Client: The target is the invasin domain 3-containing protein from Escherichia albertii: MSLNSAITLDRTEYAAGELITVTVTLRDAQGNAVPDGAALLSGSSVTVEGADGPSGSWTGTDGTYTATWRAKTAGDDYHATLKL

The starting antibody Fv, numbered sequentially along each chain, is: VH: EVQLVESGGGLVQPGGSLRLSCAASGFTFSGYKMSWVRQAPGKGPEWVANISIVGGTTHYVDSVKGRFTISRDNAKNSLYLQMNSLRAEDTAVYYCARNSETGIPFDYWGQGTLVTVSS VL: DIQMTQSPSSLSASVGDRVTVTCRASEFIDNRLNWYQQKPGKAPKVLIYAAILLQSGVPSRFSGSGSGTDFTLTISSLQPEDFATYYCQQNQNRRYTFGQGTKLEIK

Consultant: Every structure and binding effect discussed here is computed rather than measured.

Client: What does light D30E do? In CDR-L1, Asp30 only grazes the target's Ile7, Ala80, Thr81 and Leu82.

Consultant: Predicted affinity rises, and this variant becomes the parent sequence. Glu30 keeps the charge with a longer reach, but it merely brushes Thr81, so the contacts don't explain the gain.

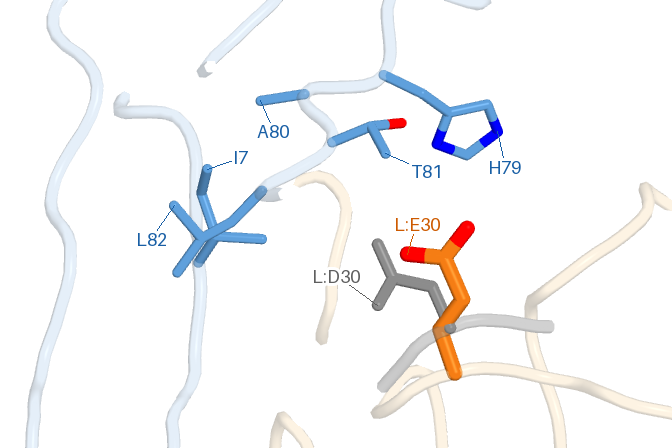
Light D30E near Ile7, His79 and Ala80 to Leu82, with the old side chain gray, the new one orange and target residues blue. Dashes in these pictures mark polar contacts in a single prediction; the description keeps to bonds found in a majority of the models.

Client: Next door, light Asn31 skims target Ser5, Ala6 and Ile7. What about N31R?

Consultant: It is predicted to weaken binding sharply. Arg31 hydrogen-bonds to the Ser5 backbone, but the antibody shifts. New contacts form with target Thr12 and Glu13, while heavy Lys33 loses its salt bridge to Asp76 and heavy Ile53 its backbone bond to Glu13. Arginine is probably too long to fit against this strand.

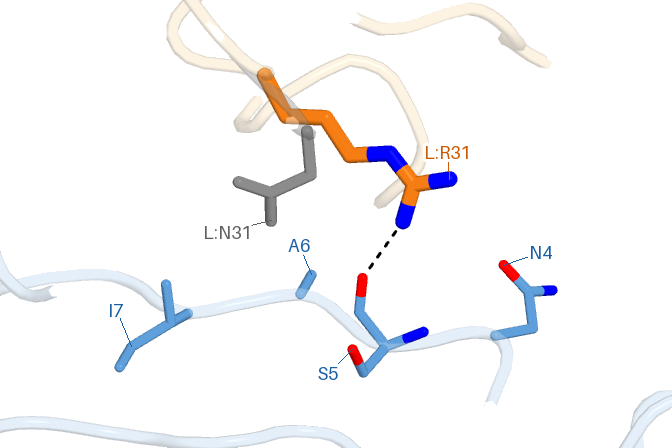
Light N31R with target Asn4, Ser5, Ala6 and Ile7.

Client: And heavy S100E, in CDR-H3, where serine has slight contact with target Thr12?

Consultant: That is expected to hurt. Glu100 makes no more of Thr12 than serine does, so it may bring bulk and charge without a partner.

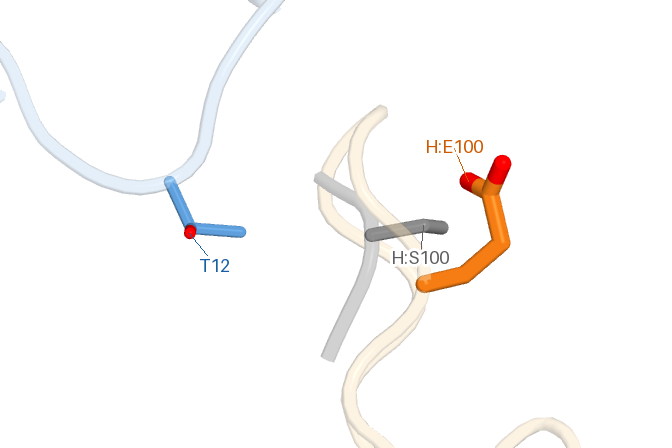
Heavy S100E beside target Thr12.

Client: Heavy His59, in CDR-H2, brushes target Asp76. How does H59K fare?

Consultant: Predicted affinity holds about level, so the parent sequence stays. Lys59 forms a salt bridge with Asp76, but that acid already has positive partners, and another may add little.

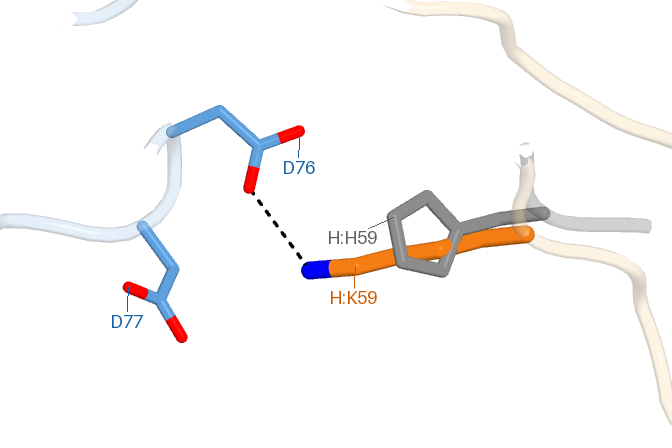
Heavy H59K with target Asp76 and Asp77.

Client: Suppose heavy H59K comes with light N31Y/L53W. His59 and Asn31 have those faint contacts, while Leu53, in CDR-L2, rests on target Ala6 and Thr25.

Consultant: Predicted affinity falls steeply, and no reliable binding pose emerges. H59K is neutral alone, so I suspect that one or both aromatic rings crowd the target's strands.

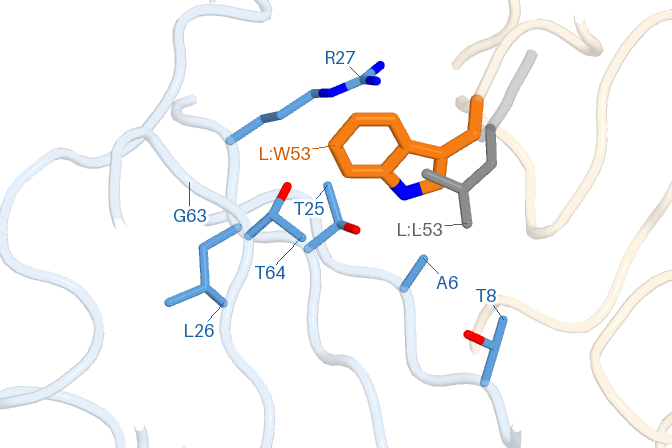
Light L53W, laid onto the parent sequence's pose, with target Ala6, Thr8, Thr25 and Arg27.

Client: What if heavy Ser100, at the edge of Thr12, is replaced through S100L?

Consultant: The substitution is predicted to weaken binding. Leu100 finds no lasting contact. Since both a charged and a hydrophobic replacement do worse, serine's small size or its effect on loop shape may be what matters.

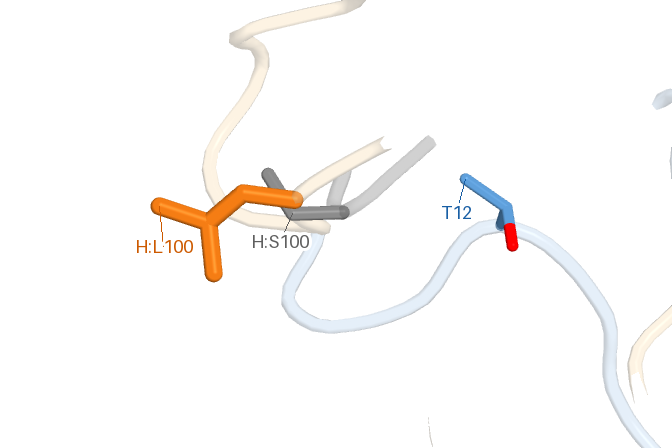
Heavy S100L near target Thr12.

Client: Its neighbor, heavy Glu101, grazes target Leu9 and Thr12. Does E101Y matter?

Consultant: It is expected to make little difference. Tyr101 lies against Arg11, but heavy Lys33 loses its Asp76 salt bridge, and the two effects may cancel.

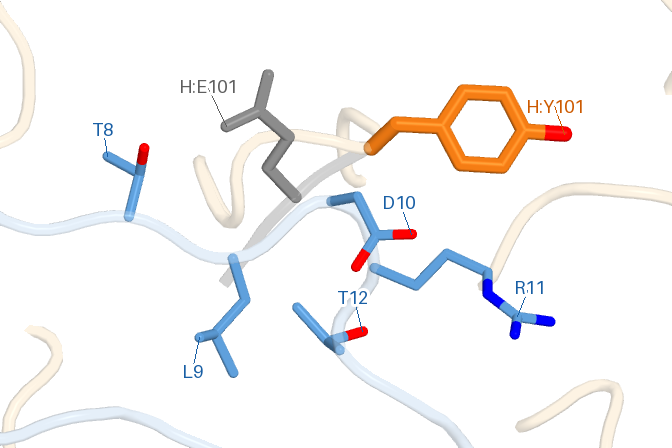
Heavy E101Y with target residues Thr8 through Thr12.

Client: How about heavy I53Y/E101P with light N31T? Ile53, in CDR-H2, packs against target Glu13 and bonds to it through the backbone; the other two make only glancing contacts.

Consultant: Predicted affinity is essentially unchanged, and the variant isn't kept. Tyr53 retains the Glu13 contacts and adds a hydrogen bond to Arg11, Pro101 pairs backbones with Arg11, and Thr31 sits much as asparagine does. Extra bonds need not mean a net gain, though opposing effects could be hidden here.

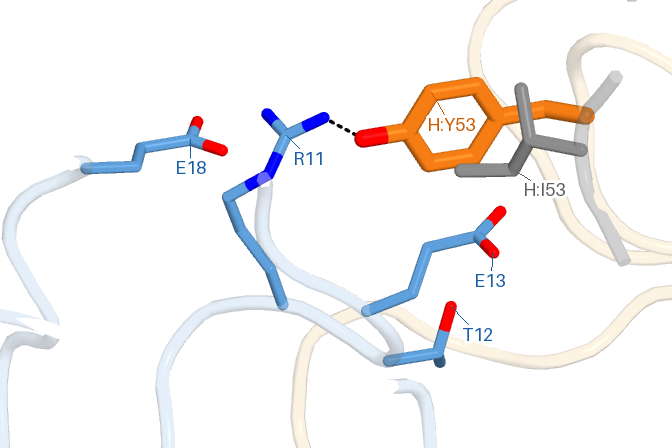
Heavy I53Y with target Arg11, Thr12, Glu13 and Glu18.

Client: Consider heavy I53A/H59N with light A50Y. Ile53 lies on Glu13, His59 skims Asp76, and Ala50, in CDR-L2, just reaches target Ala6 and Thr8.

Consultant: Together they are expected to hurt. Tyr50 covers Ala6, Ile7 and Thr8, and heavy Thr57 meets Asp76. However, Ala53 keeps only the backbone bond, Asn59 loses contact, and the salt bridge from heavy Lys33 disappears. Those losses may outweigh the new packing, but no single substitution can be blamed.

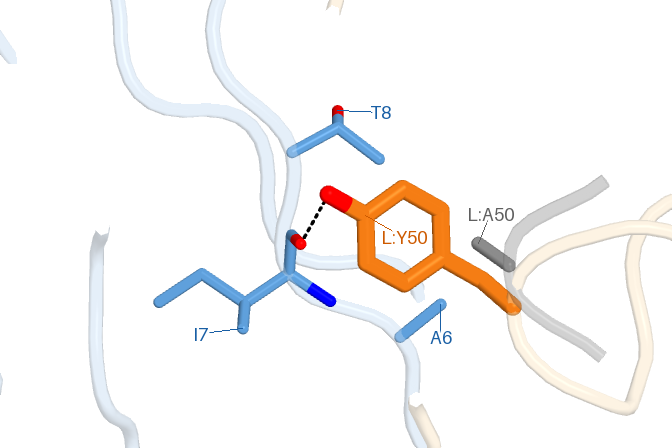
Light A50Y with target Ala6, Ile7 and Thr8.

Client: And light A50D alone, at that same spot by Ala6 and Thr8?

Consultant: Predicted affinity falls. Asp50 presses against Thr8, plausibly shedding water from its charge with no positive partner to compensate. Neither variant with a larger residue here improves on alanine.

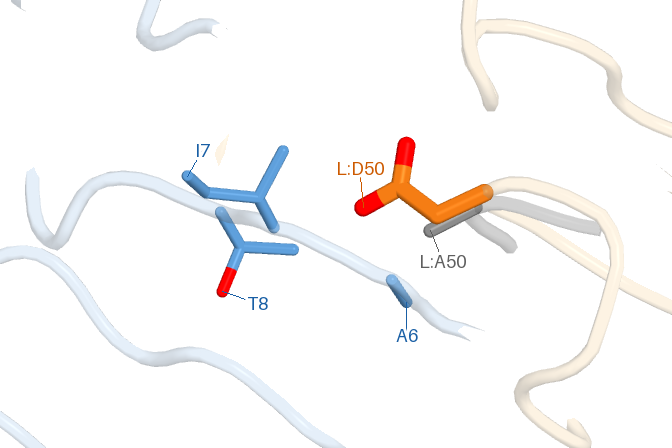
Light A50D beside target Ala6, Ile7 and Thr8.

Client: What about heavy K33R/N99S/T102I? Lys33, in CDR-H1, holds target Asp76 through packing, a salt bridge and a bond to its backbone. In CDR-H3, Asn99 brushes Thr12 and Thr102 leans on Leu9.

Consultant: The trio is predicted to strengthen binding, and all three enter the parent sequence. Arg33 bridges both Glu13 and Asp76 while lying against Thr12, Ser99 has no stable contact, and Ile102 packs against Asp10. Light Asn31 and Arg94 also gain bonds to the backbones of Ile7 and Asp76, respectively. Arginine's broad charged tip may suit the two acids, but the credit belongs to the set.

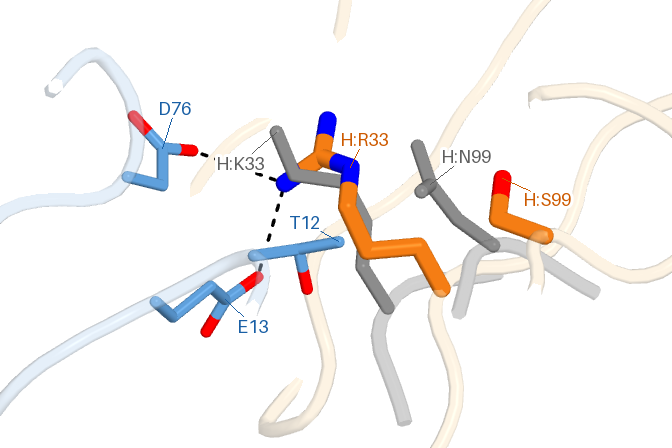
Heavy K33R/N99S with target Thr12, Glu13 and Asp76.

Client: Heavy Glu101 now pairs backbones with target Thr12. What does E101P do by itself?

Consultant: It is expected to hurt. The backbone bond moves to Arg11 and heavy Ile102 leaves Asp10, although the light chain gains bonds to His79. Proline is rigid and lacks a backbone NH, so it may reshape CDR-H3 unfavorably in this setting.

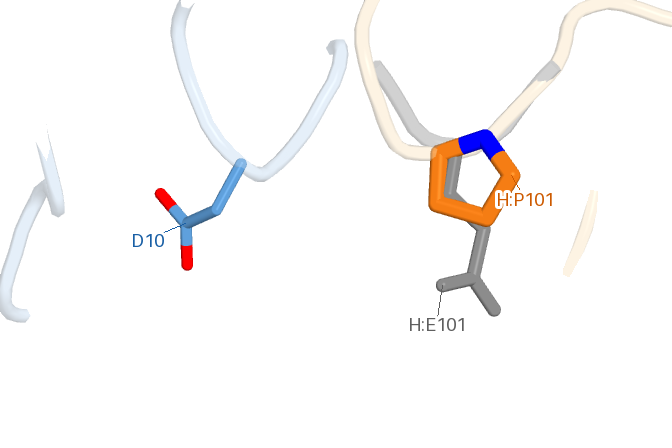
Heavy E101P near target Asp10.

Client: Take heavy I102V with light L53I/R94Y. Ile102 sits on Asp10, Leu53 on Ala6 and Thr25, and Arg94, in CDR-L3, bonds to the backbones of Thr12 and Asp76.

Consultant: Predicted affinity falls a long way. Val102 only skims Leu9 and Asp10, and Ile53 loses Thr25. Tyr94 keeps both backbone bonds and packs against Asp76, but removes a positive charge near an acidic loop. Thinner packing and the lost charge could both contribute.

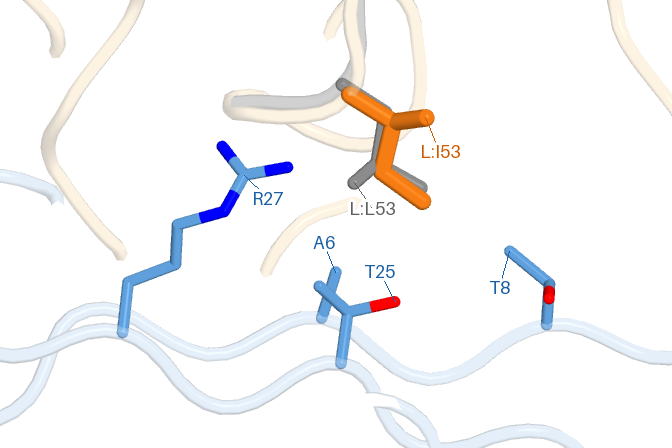
Light L53I with target Ala6, Thr8, Thr25 and Arg27.

Client: And heavy S52R with light Y49K/L53V? Ser52, in CDR-H2, grazes Glu13 and Asp76, framework Tyr49 has no regular target contact, and Leu53 covers Ala6 and Thr25.

Consultant: This is predicted to weaken binding greatly, leaving no trustworthy pose. Arg52 might be too large, Val53 too short, or Lys49 a poor support for CDR-L2; the causes can't be separated.

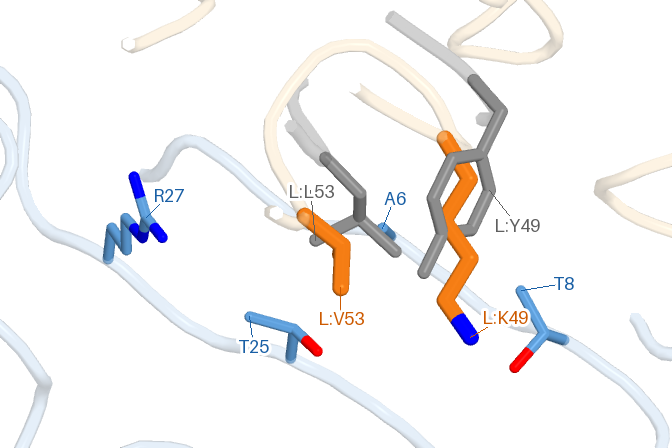
Light Y49K/L53V with target Ala6, Thr8, Thr25 and Arg27.

Client: What happens with heavy I53M and light R32T/R94I? Ile53 holds Glu13, Arg32 in CDR-L1 lies against target His79 and bonds to the Ala80 backbone, and Arg94 has its two backbone bonds.

Consultant: Expect them to hurt badly. Met53 preserves the Glu13 contacts, but Thr32 loses touch and Ile94 only brushes Asp76 and Asp77. Heavy Arg33 trades its Asp76 salt bridge for backbone bonds, and heavy Ile102 leaves Asp10. Losing two long, hydrogen-bonding arginines is the likeliest explanation.

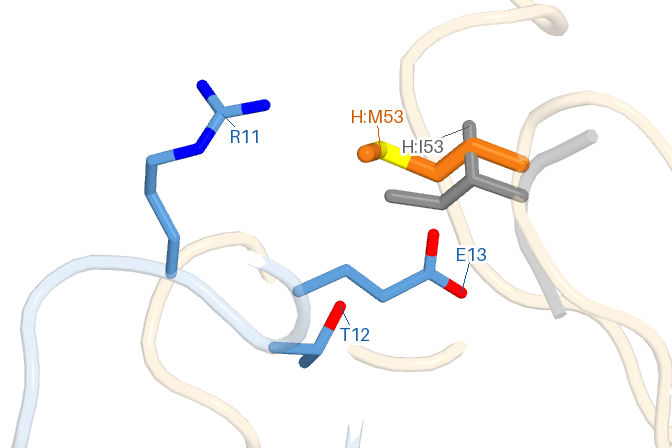
Heavy I53M with target Arg11, Thr12 and Glu13.

Client: How do heavy S52K/T57Y and light N31L fare? Ser52 and Thr57 both sit at the fringe of Asp76, while Asn31 now packs against Ala6 and bonds to the Ile7 backbone.

Consultant: Predicted affinity falls sharply, with no dependable pose. Leucine's side chain cannot hydrogen-bond as asparagine's does, and the two larger residues may crowd CDR-H2, though either explanation is tentative.

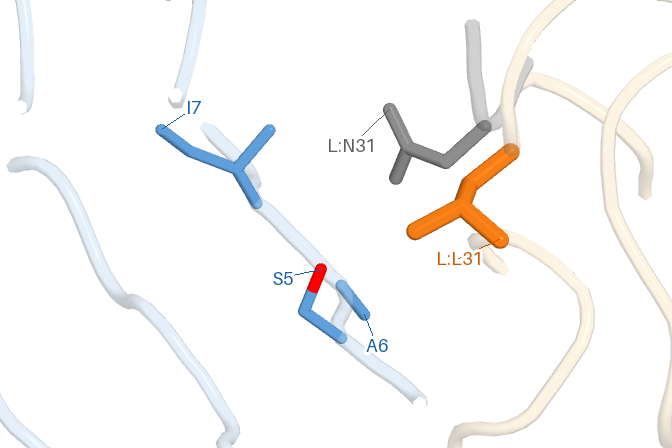
Light N31L with target Ser5, Ala6 and Ile7.

Client: What about heavy S52N, where serine lightly touches Glu13 and Asp76?

Consultant: It is expected to help, and it joins the parent sequence. Asn52 hydrogen-bonds to Asp76, heavy Ile102 adds packing on Thr8, and light Glu30 bonds to His79. Heavy Arg33 gives up both salt bridges for a bond to the Asp76 backbone. A compact amide seems to reach the acid without the bulk of lysine or arginine.

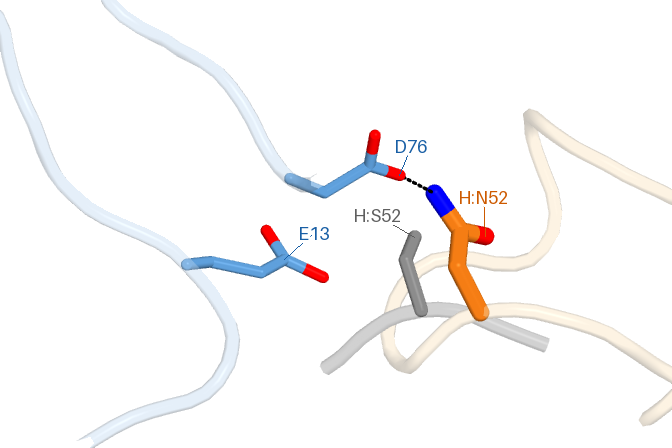
Heavy S52N with target Glu13 and Asp76.

Client: Which design comes out best overall?

Consultant: The one carrying heavy K33R/S52N/N99S/T102I and light D30E. Its predicted affinity is far above the starting antibody's, with moderate confidence in the modelled interface. Its sequence is: VH: EVQLVESGGGLVQPGGSLRLSCAASGFTFSGYRMSWVRQAPGKGPEWVANINIVGGTTHYVDSVKGRFTISRDNAKNSLYLQMNSLRAEDTAVYYCARSSEIGIPFDYWGQGTLVTVSS VL: DIQMTQSPSSLSASVGDRVTVTCRASEFIENRLNWYQQKPGKAPKVLIYAAILLQSGVPSRFSGSGSGTDFTLTISSLQPEDFATYYCQQNQNRRYTFGQGTKLEIK

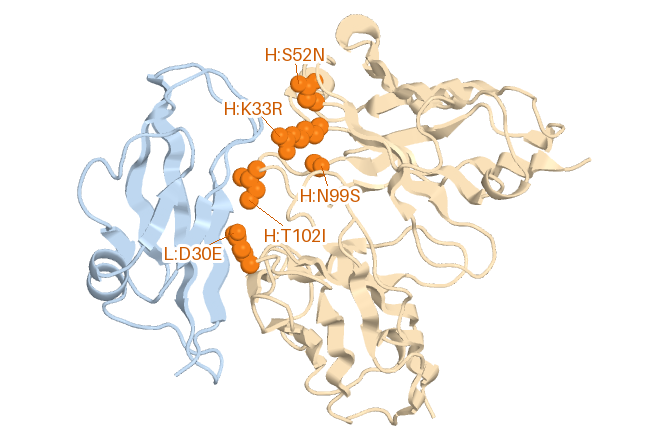
The final complex, with the target pale blue, the antibody pale orange and side chains that differ from the start as orange spheres.

Client: So what does this target want from a binder?

Consultant: Around its Asp76, Asp77 and His79 loop, the predictions favor hydrogen-bond donors and long, mostly positive side chains: heavy Arg33 and Asn52, and light Arg32 and Arg94, with light Glu30 alongside His79. Along the strands bearing Ala6 and Thr25, they favor aliphatic packing from light Ile52 and Leu53, plus a compact polar residue at light 31. Heavy Ile102 supplies packing on Thr8 and Asp10, and heavy 53 seems to need enough side chain to cover Glu13.

The predictions argue against arginine at light 31, aspartate at light 50, larger residues at heavy 100 and, in the improved background, proline at heavy 101. On the weaker evidence of combined substitutions, avoid replacing light Leu53 or the two light-chain arginines, and avoid long basic residues at heavy 52. Fit appears to count for more than simply adding salt bridges.